Designing a minibinder against tubulin-specific chaperone A

The target is tubulin-specific chaperone A from Hymenochaetaceae: MSDDKTIIRQLKIKTGVVKRLTKENGLYKKEIETLQKSADSLEAQGAEGADVRNAQNLVKETVRVLDDTLTRLKDAVGDLQDYVVSVESKENIAKDESLAAAKTALEEAGLVVGSEA

The starting binder was an 87-residue miniprotein: SLEDEENEDLLDKVVAEILELAEENPDDSEFEEYERKFKKLEEIGKRNEKARELVIESLELLKLYFASPGFRRVGRIIEEIIEDLKQ

Backbone model:
Amino acid sequence: MSDDKTIIRQLKIKTGVVKRLTKENGLYKKEIETLQKSADSLEAQGAEGADVRNAQNLVKETVRVLDDTLTRLKDAVGDLQDYVVSVESKENIAKDESLAAAKTALEEAGLVVGSEA
Amino acid sequence: SLEDEENEDLLDKVVAEILELAEENPDDSEFEEYERKFKKLEEIGKRNEKARELVIESLELLKLYFASPGFRRVGRIIEEIIEDLKQ
């Protein structure tokens, strides 16, 4: 059984986790903007206080989901980065596309994690 | 062994299918398709001890992939399969 196959499979899944969390972080940010505009519109229309409050609570809940997503992204980035360091010098891994994809995913995630710091 | 190589190749294919499905279907809306693919992983993991270890390892990572709110049912199946394989 080849350790290289296991390493490549691990790189692909860990990279997928980072890429998915990076994408979801962006999607939640956009959703928060939309929900905030909806809440603001209800308030400007003179909607009932309960309706405005419910819309504002939805924004707050979505912010909480974004915060959780960012925490998970930071953990996944650290895990993938540590794994890359541990395997990148192996000749068959250094040549493999999964290592390049992992490094690209780390770079893109770094832009997100750094902007939230 | 030839059997171990065949199991690992099949594992690699099913994992790739799961990740591709997830790129196209970012939530539980295709739950039955996800269920079928994860059941294939479970089947591979029941073939022998080495396959079992590799499948559990992959499922633990995939659990992290599917930990988002939109994948509650997929996440539950992954956990159930890990528990069943560890018995």

Every complex described here was modeled, so the structures and binding outcomes are predictions rather than measurements.

The first variant, L11Y+L19Q, was predicted to weaken binding relative to the starting design. Both mutations lay in the binder's first helix. Tyr11 rested against the target's Arg9 as the leucine had, but Gln19 only grazed the target's Lys12, Ile13 and Gly16, where Leu19 had packed against Ile13. A backbone hydrogen bond to the target's Arg20 also moved from the binder's Pro26 to its Ala22. Putting a polar amide beside an isoleucine was a plausible cost, although the tyrosine may have contributed. The starting design remained the parent.

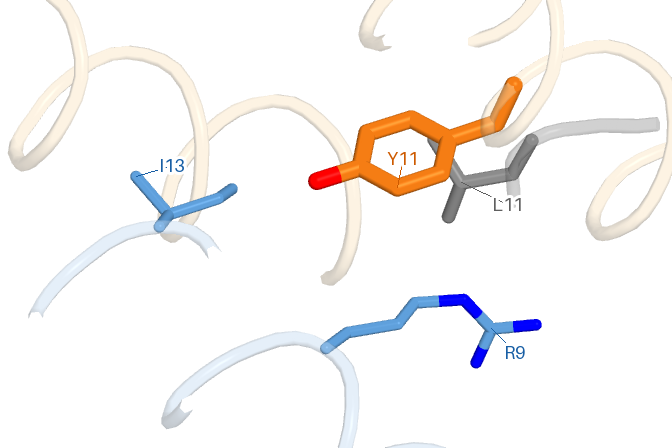
L11Y near the target's Arg9 and Ile13, with the old side chain in gray, the new one in orange and target residues in blue. Dashes in these pictures mark polar contacts in a single prediction; the text goes by what most predictions agree on, which may be fewer bonds.

With V15M+L61I+L62F in the binder, modeled binding to the target became much weaker. In the first helix, Met15 kept the valine's contact with the target's Ile13 and extended to Arg9. In the third helix, Phe62 still met Ile13, while Ile61 held the target's Ile13 and Lys14 but lost Gln10. The binder's Pro26 also lost its hydrogen bond. All three mutations preserved hydrophobic character, so I suspect a problem of shape around Ile13, though I could not assign it to any one of them. The parent stayed as it was.

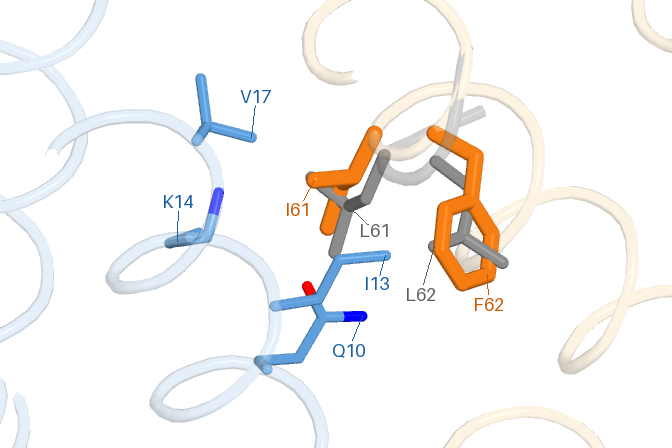
L61I and L62F with the target's Gln10, Ile13, Lys14 and Val17.

The predicted affinity of the P26D variant came out ahead of the parent's. Pro26, in the loop after the binder's first helix, had offered only a backbone hydrogen bond to the target's Arg20. Aspartate formed salt bridges with both Arg20 and Lys23 on the target. Nearby, the binder's Ala22 picked up a backbone hydrogen bond to Arg20, its Glu23 paired with the target's Lys19, and its Leu19 reached the target's Lys12. This mutation stood alone, so the gain belonged to it, most likely because it placed a negative charge against a strongly basic patch. P26D was carried forward.

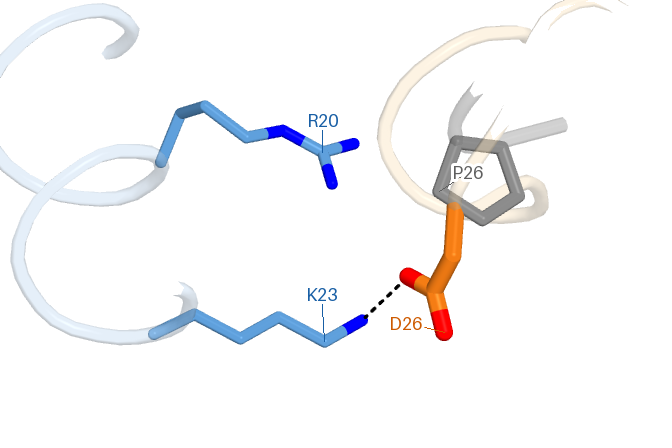
P26D beside the target's Arg20 and Lys23.

As for L19Y+A67K, the binder ended up binding worse than its new parent in the model. Tyr19 donated a hydrogen bond to the backbone of the target's Ile13 and lay against Ile13 and Gly16, giving up the contact with Lys12. At the end of the third helix, Lys67 pressed against the target's Arg72, which alanine had hardly reached. The salt bridge from the binder's Glu23 to the target's Lys19 disappeared, although its Glu8 gained one to Arg9. That loss, or the positive charge placed beside an arginine, may have outweighed the new contacts. Neither mutation was kept.

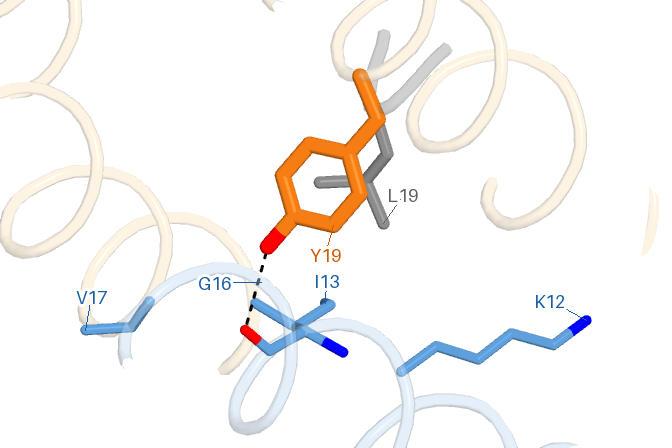
L19Y among the target's Lys12, Ile13, Gly16 and Val17.

What L62F+S68G did to predicted binding was improve it. Phe62 sat on the target's Ile13, as the leucine had. In the loop after the third helix, Gly68 gave up the serine's hydrogen bond to the target's Glu24 and only brushed Arg72. The binder's Glu8 gained a salt bridge to the target's Arg9, while its Leu19 slipped off Ile13. These contacts did not readily explain the gain. Phenylalanine may have covered Ile13 better, or glycine may have eased the turn out of the helix. Both entered the parent, which suggested that L62F had not by itself caused the earlier large drop.

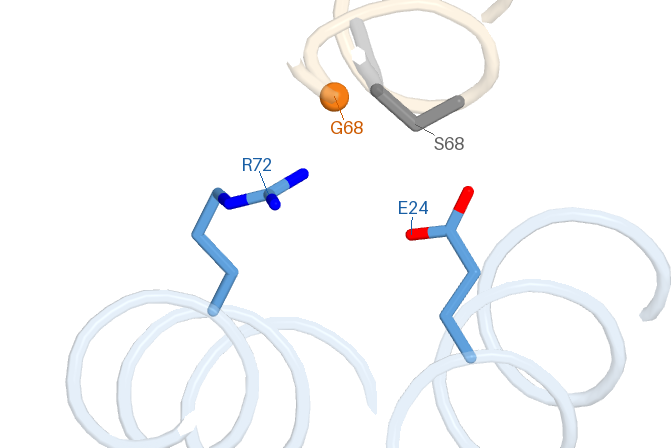
S68G with the target's Glu24 and Arg72.

L54F+F62W+P69Q was expected to weaken binding substantially. Phe54, in the third helix, packed against the target's Thr6, Arg9 and Gln10, a surface the leucine had only skimmed, and Trp62 stayed on Ile13. In the following loop, Gln69 found no lasting partner, whereas Pro69 had rested on the target's Val65. The binder's Glu23 also lost its salt bridge, and its Glu8 lost a hydrogen bond to the target's Ser2. The added aromatic surface did not rescue the variant, perhaps because the rings crowded the interface or because the loop needed its proline. The parent was retained.

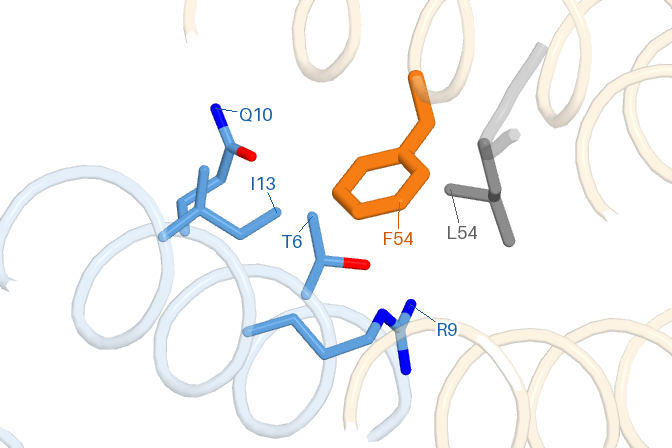
L54F with the target's Thr6, Arg9, Gln10 and Ile13.

Placing V15Y+F71N in the binder greatly weakened its computed binding to the target. Val15 had touched both Arg9 and Ile13 on the target, but Tyr15 touched only Arg9, and the binder's neighboring Leu11 lost its hold on that arginine. In the loop after the third helix, Asn71 hydrogen-bonded to the target's Arg20 where the phenylalanine had packed against it. The binder's Asp26 traded its salt bridge with Arg20 for a backbone hydrogen bond. I read this as a loss of nonpolar contact at two separate sites, and the variant was dropped.

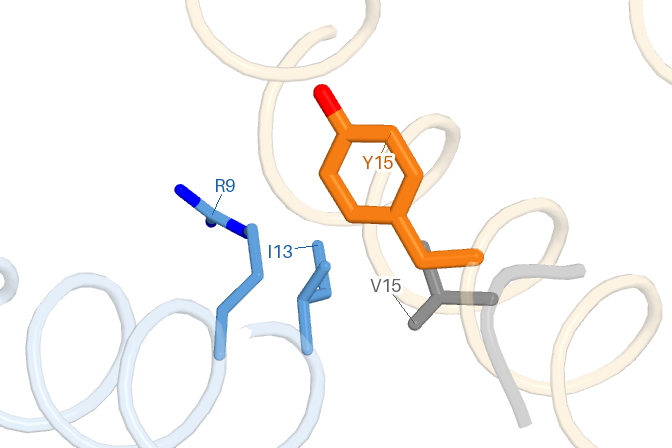
V15Y near the target's Arg9 and Ile13.

The modeled affinity of D26K+P69L fell far behind the parent's. Lys26 lost the salt bridges to the target's Arg20 and Lys23, keeping only a backbone hydrogen bond to Arg20. Leu69 lay against the target's Arg20 and Leu21 instead of Val65. Along the binder's third helix, Glu57, Leu61 and Leu64 lost their respective contacts with the target's Gln10, Lys14 and Val17, suggesting that the binder had shifted. Charge reversal against a basic patch was an obvious suspect, but this was also another large predicted loss involving Pro69. Both positions stayed as they were.

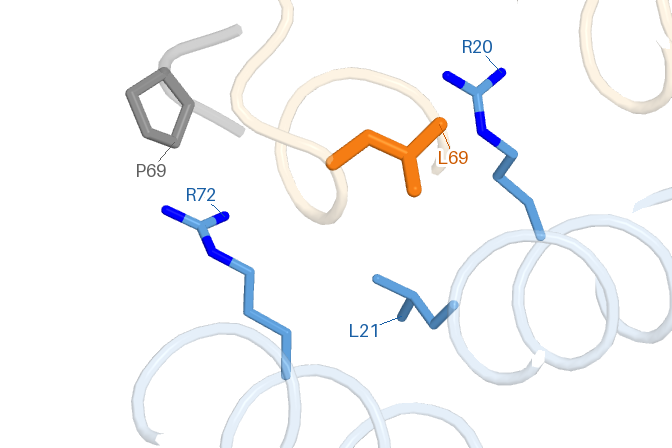
P69L with the target's Arg20, Leu21 and Arg72, the old binder overlaid on the new pose.

As for V15M+E57T+F62W, the prediction had the binder binding worse. Met15 reached the same target residues as the valine, Arg9 and Ile13. In the third helix, the shorter Thr57 scarcely reached the target's Gln10, and Trp62 made only glancing contact with Ile13. The binder's Leu19 lost the target's Lys12, and its Glu23 lost Lys19. Tryptophan had again appeared in a variant with weaker predicted binding, hinting that position 62 had room for phenylalanine but little more. The parent was unchanged.

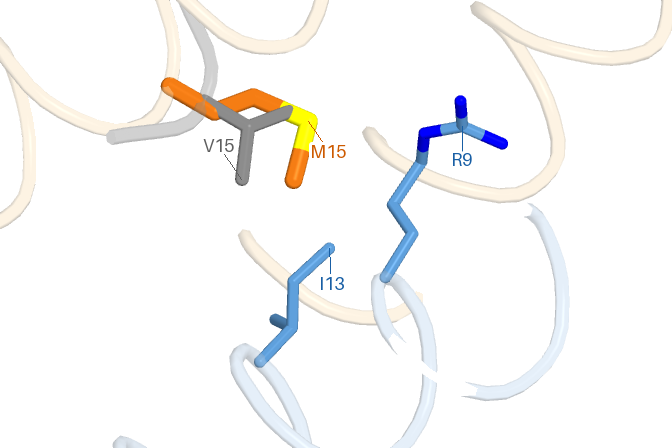
V15M beside the target's Arg9 and Ile13.

What L11I+L61Y did to computed binding was reduce it sharply. Ile11 largely fell away from the target's Arg9. Tyr61 kept the target's Ile13 and Lys14 and added a hydrogen bond to Lys14, but it lost Gln10, just as Ile61 had. The binder's Phe62 came off Ile13, and its Asp12 lost a salt bridge to the target's Lys5. The tyrosine may have displaced its neighbor, while isoleucine, which branches closer to the backbone than leucine, may have lacked the reach for Arg9. Both leucines were kept.

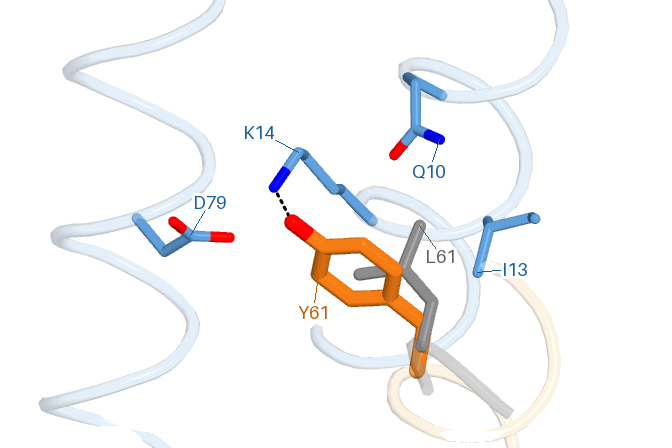
L61Y with the target's Gln10, Ile13, Lys14 and Asp79.

L19P+Y65W was predicted to weaken binding. Pro19 made no persistent contact, where the leucine had leaned on the target's Lys12, and proline also tends to disrupt a helix. In the third helix, Trp65 kept the tyrosine's contacts with the target's Gly16 and Arg20 but exchanged Val17 for Ile13. The binder's Glu23 and Glu57 lost the target's Lys19 and Gln10, respectively. Either a distorted first helix or a repositioned ring could have been responsible, and neither mutation went forward.

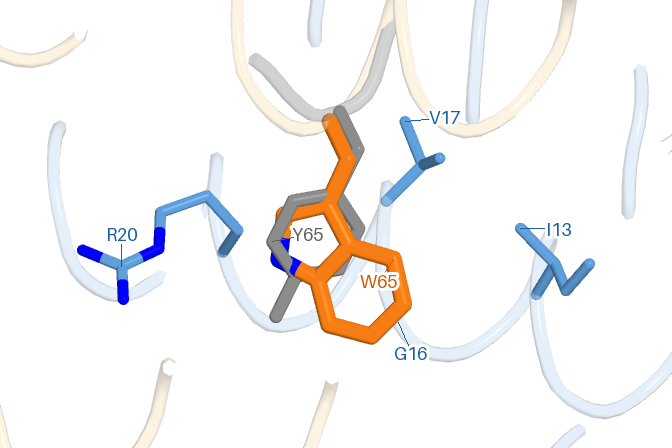
Y65W among the target's Ile13, Gly16, Val17 and Arg20.

With A22G+A67G+G70A in the binder, modeled binding to the target strengthened. Gly22, late in the first helix, kept the backbone hydrogen bond to the target's Arg20. Gly67 remained at the fringe of the target's Arg72, and Ala70, in the following loop, came just within reach of the target's Tyr28. The binder's Leu19 regained Ile13. Such small contact changes hardly accounted for the result. The backbone may have settled more comfortably near the helix ends, but no mutation was tested alone. All three joined the parent.

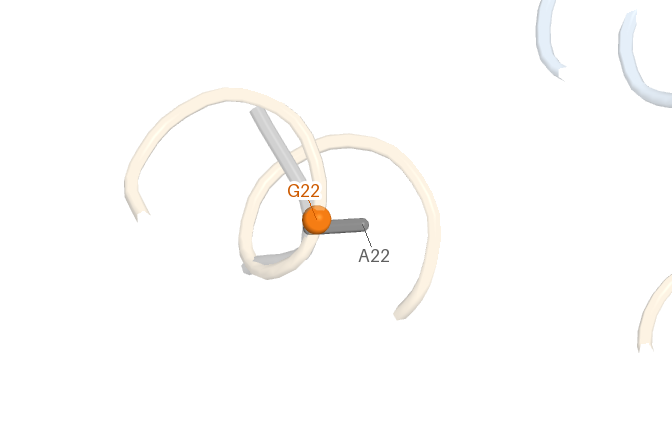
A22G in the binder, with no target residue close enough to be drawn.

The predicted affinity of D9E+E57S+L64V came out about even with that parent's. In the first helix, Glu9 lost the aspartate's salt bridge to the target's Lys5. Ser57 hydrogen-bonded to the target's Gln10 in place of the glutamate's packing. Val64, in the third helix, preserved both the contact with the target's Val17 and the backbone hydrogen bond to Arg72, while the binder's Leu19 slid off Ile13. These positions seemed tolerant, unless gains and losses had canceled. The parent stood.

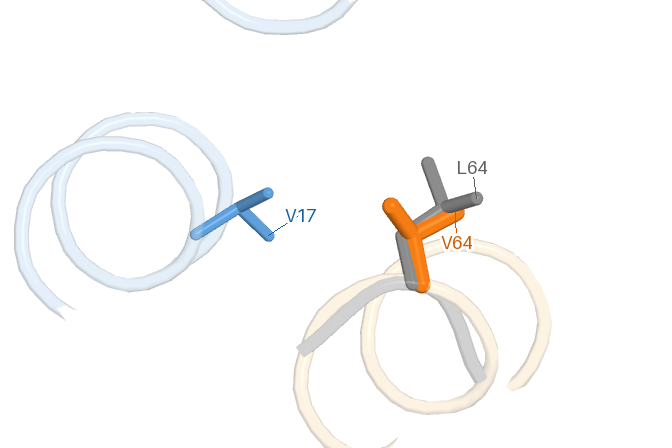
L64V next to the target's Val17.

As for E8D+D9Q, the binder ended up binding about as well as before in the model. Asp8 kept the salt bridge to the target's Arg9 but no longer lay against Lys5, and neutral Gln9 gave up the salt bridge to that lysine. The bridge from position 9 again looked dispensable, perhaps because the binder's Asp12 also paired with Lys5. The mutations were not adopted.

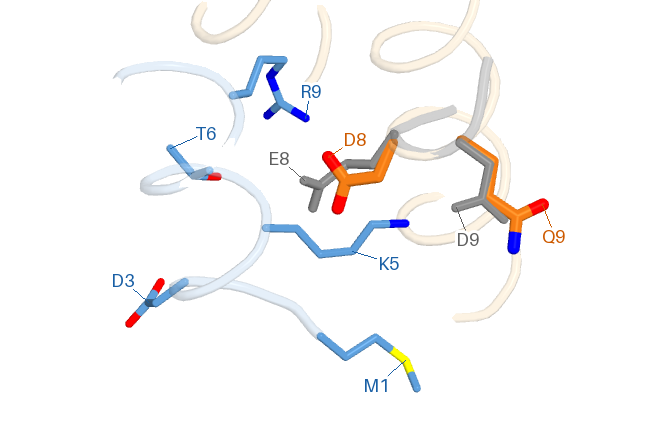
E8D and D9Q with the target's Lys5, Thr6 and Arg9.

What F31Y+K39R+K50F did to predicted binding was essentially nothing. Positions 31 and 39, in the binder's second helix, had no stable contact with the target before or after. Phe50, in the third helix, just grazed the target's Ser2, where the lysine had made no steady contact. The mutations were probably too peripheral to matter, and the parent was kept.

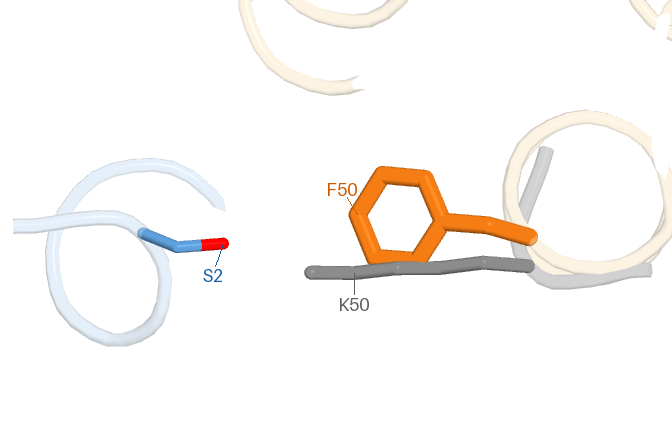
K50F near the target's Ser2.

E57L was expected to leave binding about unchanged. Leucine lay against the target's Gln10 as the glutamate had, and the binder's Leu61 regained contact with that glutamine. Since this mutation stood alone, it indicated that the charge at position 57 mattered little, in keeping with the earlier serine variant. The parent kept its glutamate.

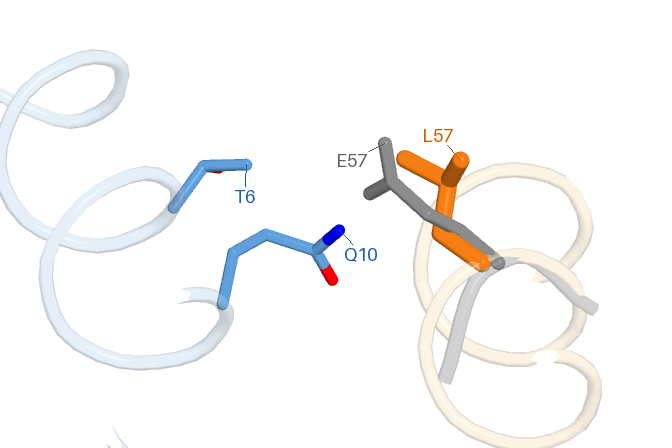
E57L with the target's Thr6 and Gln10.

The best design overall carried A22G+P26D+L62F+A67G+S68G+G70A. It was predicted to bind far better than the starting design, with a confidently modeled interface.

Its sequence was: SLEDEENEDLLDKVVAEILELGEENDDDSEFEEYERKFKKLEEIGKRNEKARELVIESLELFKLYFGGPAFRRVGRIIEEIIEDLKQ

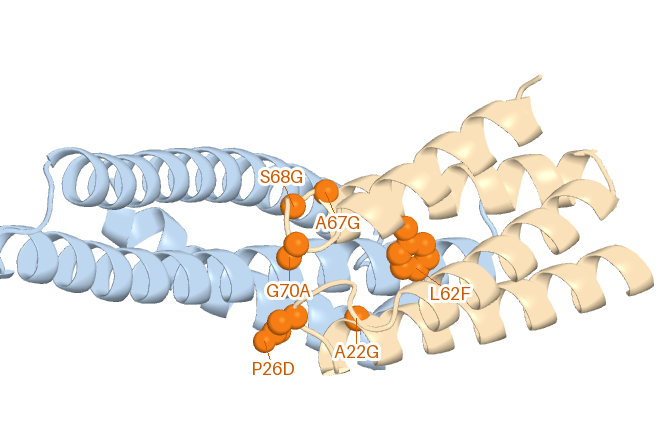
The whole final complex, with the target in pale blue, the binder in pale orange and side chains that differ from the start as orange spheres.

The predictions favored a binder that covers the target's helical patch around Ile13, Gly16 and Val17 with well-fitted nonpolar side chains. In the binder, Val15, Leu19, Leu61 and Phe62 surrounded the target's Ile13, Leu64 and Tyr65 covered Val17, and Leu11 and Phe71 lay along Arg9 and Arg20, respectively. Apart from phenylalanine at 62 and valine at 64, every substitution at these positions came in a variant with weaker predicted binding, though always alongside other mutations.

Around that core, the models favored acidic side chains facing the target's lysines and arginines. The binder's Glu8 and Asp12 served the target's Lys5 and Arg9, and its Glu23 met Lys19. Asp26 was the only mutation to give a predicted gain on its own, and in the final model it paired with the target's Lys23 and rested on Leu27. The target's Arg20 took backbone hydrogen bonds from the binder's Gly22 and Asn25. Small residues were favored at binder positions 22, 67, 68 and 70, along with proline at 69, while positions 9 and 57 allowed some latitude.

The predictions argued against lysine facing the basic patches, proline within the first helix, polar replacements for Leu19 or Phe71, and oversized rings around the target's Ile13. They gave no reason to trade a well-fitted nonpolar contact for an extra hydrogen bond.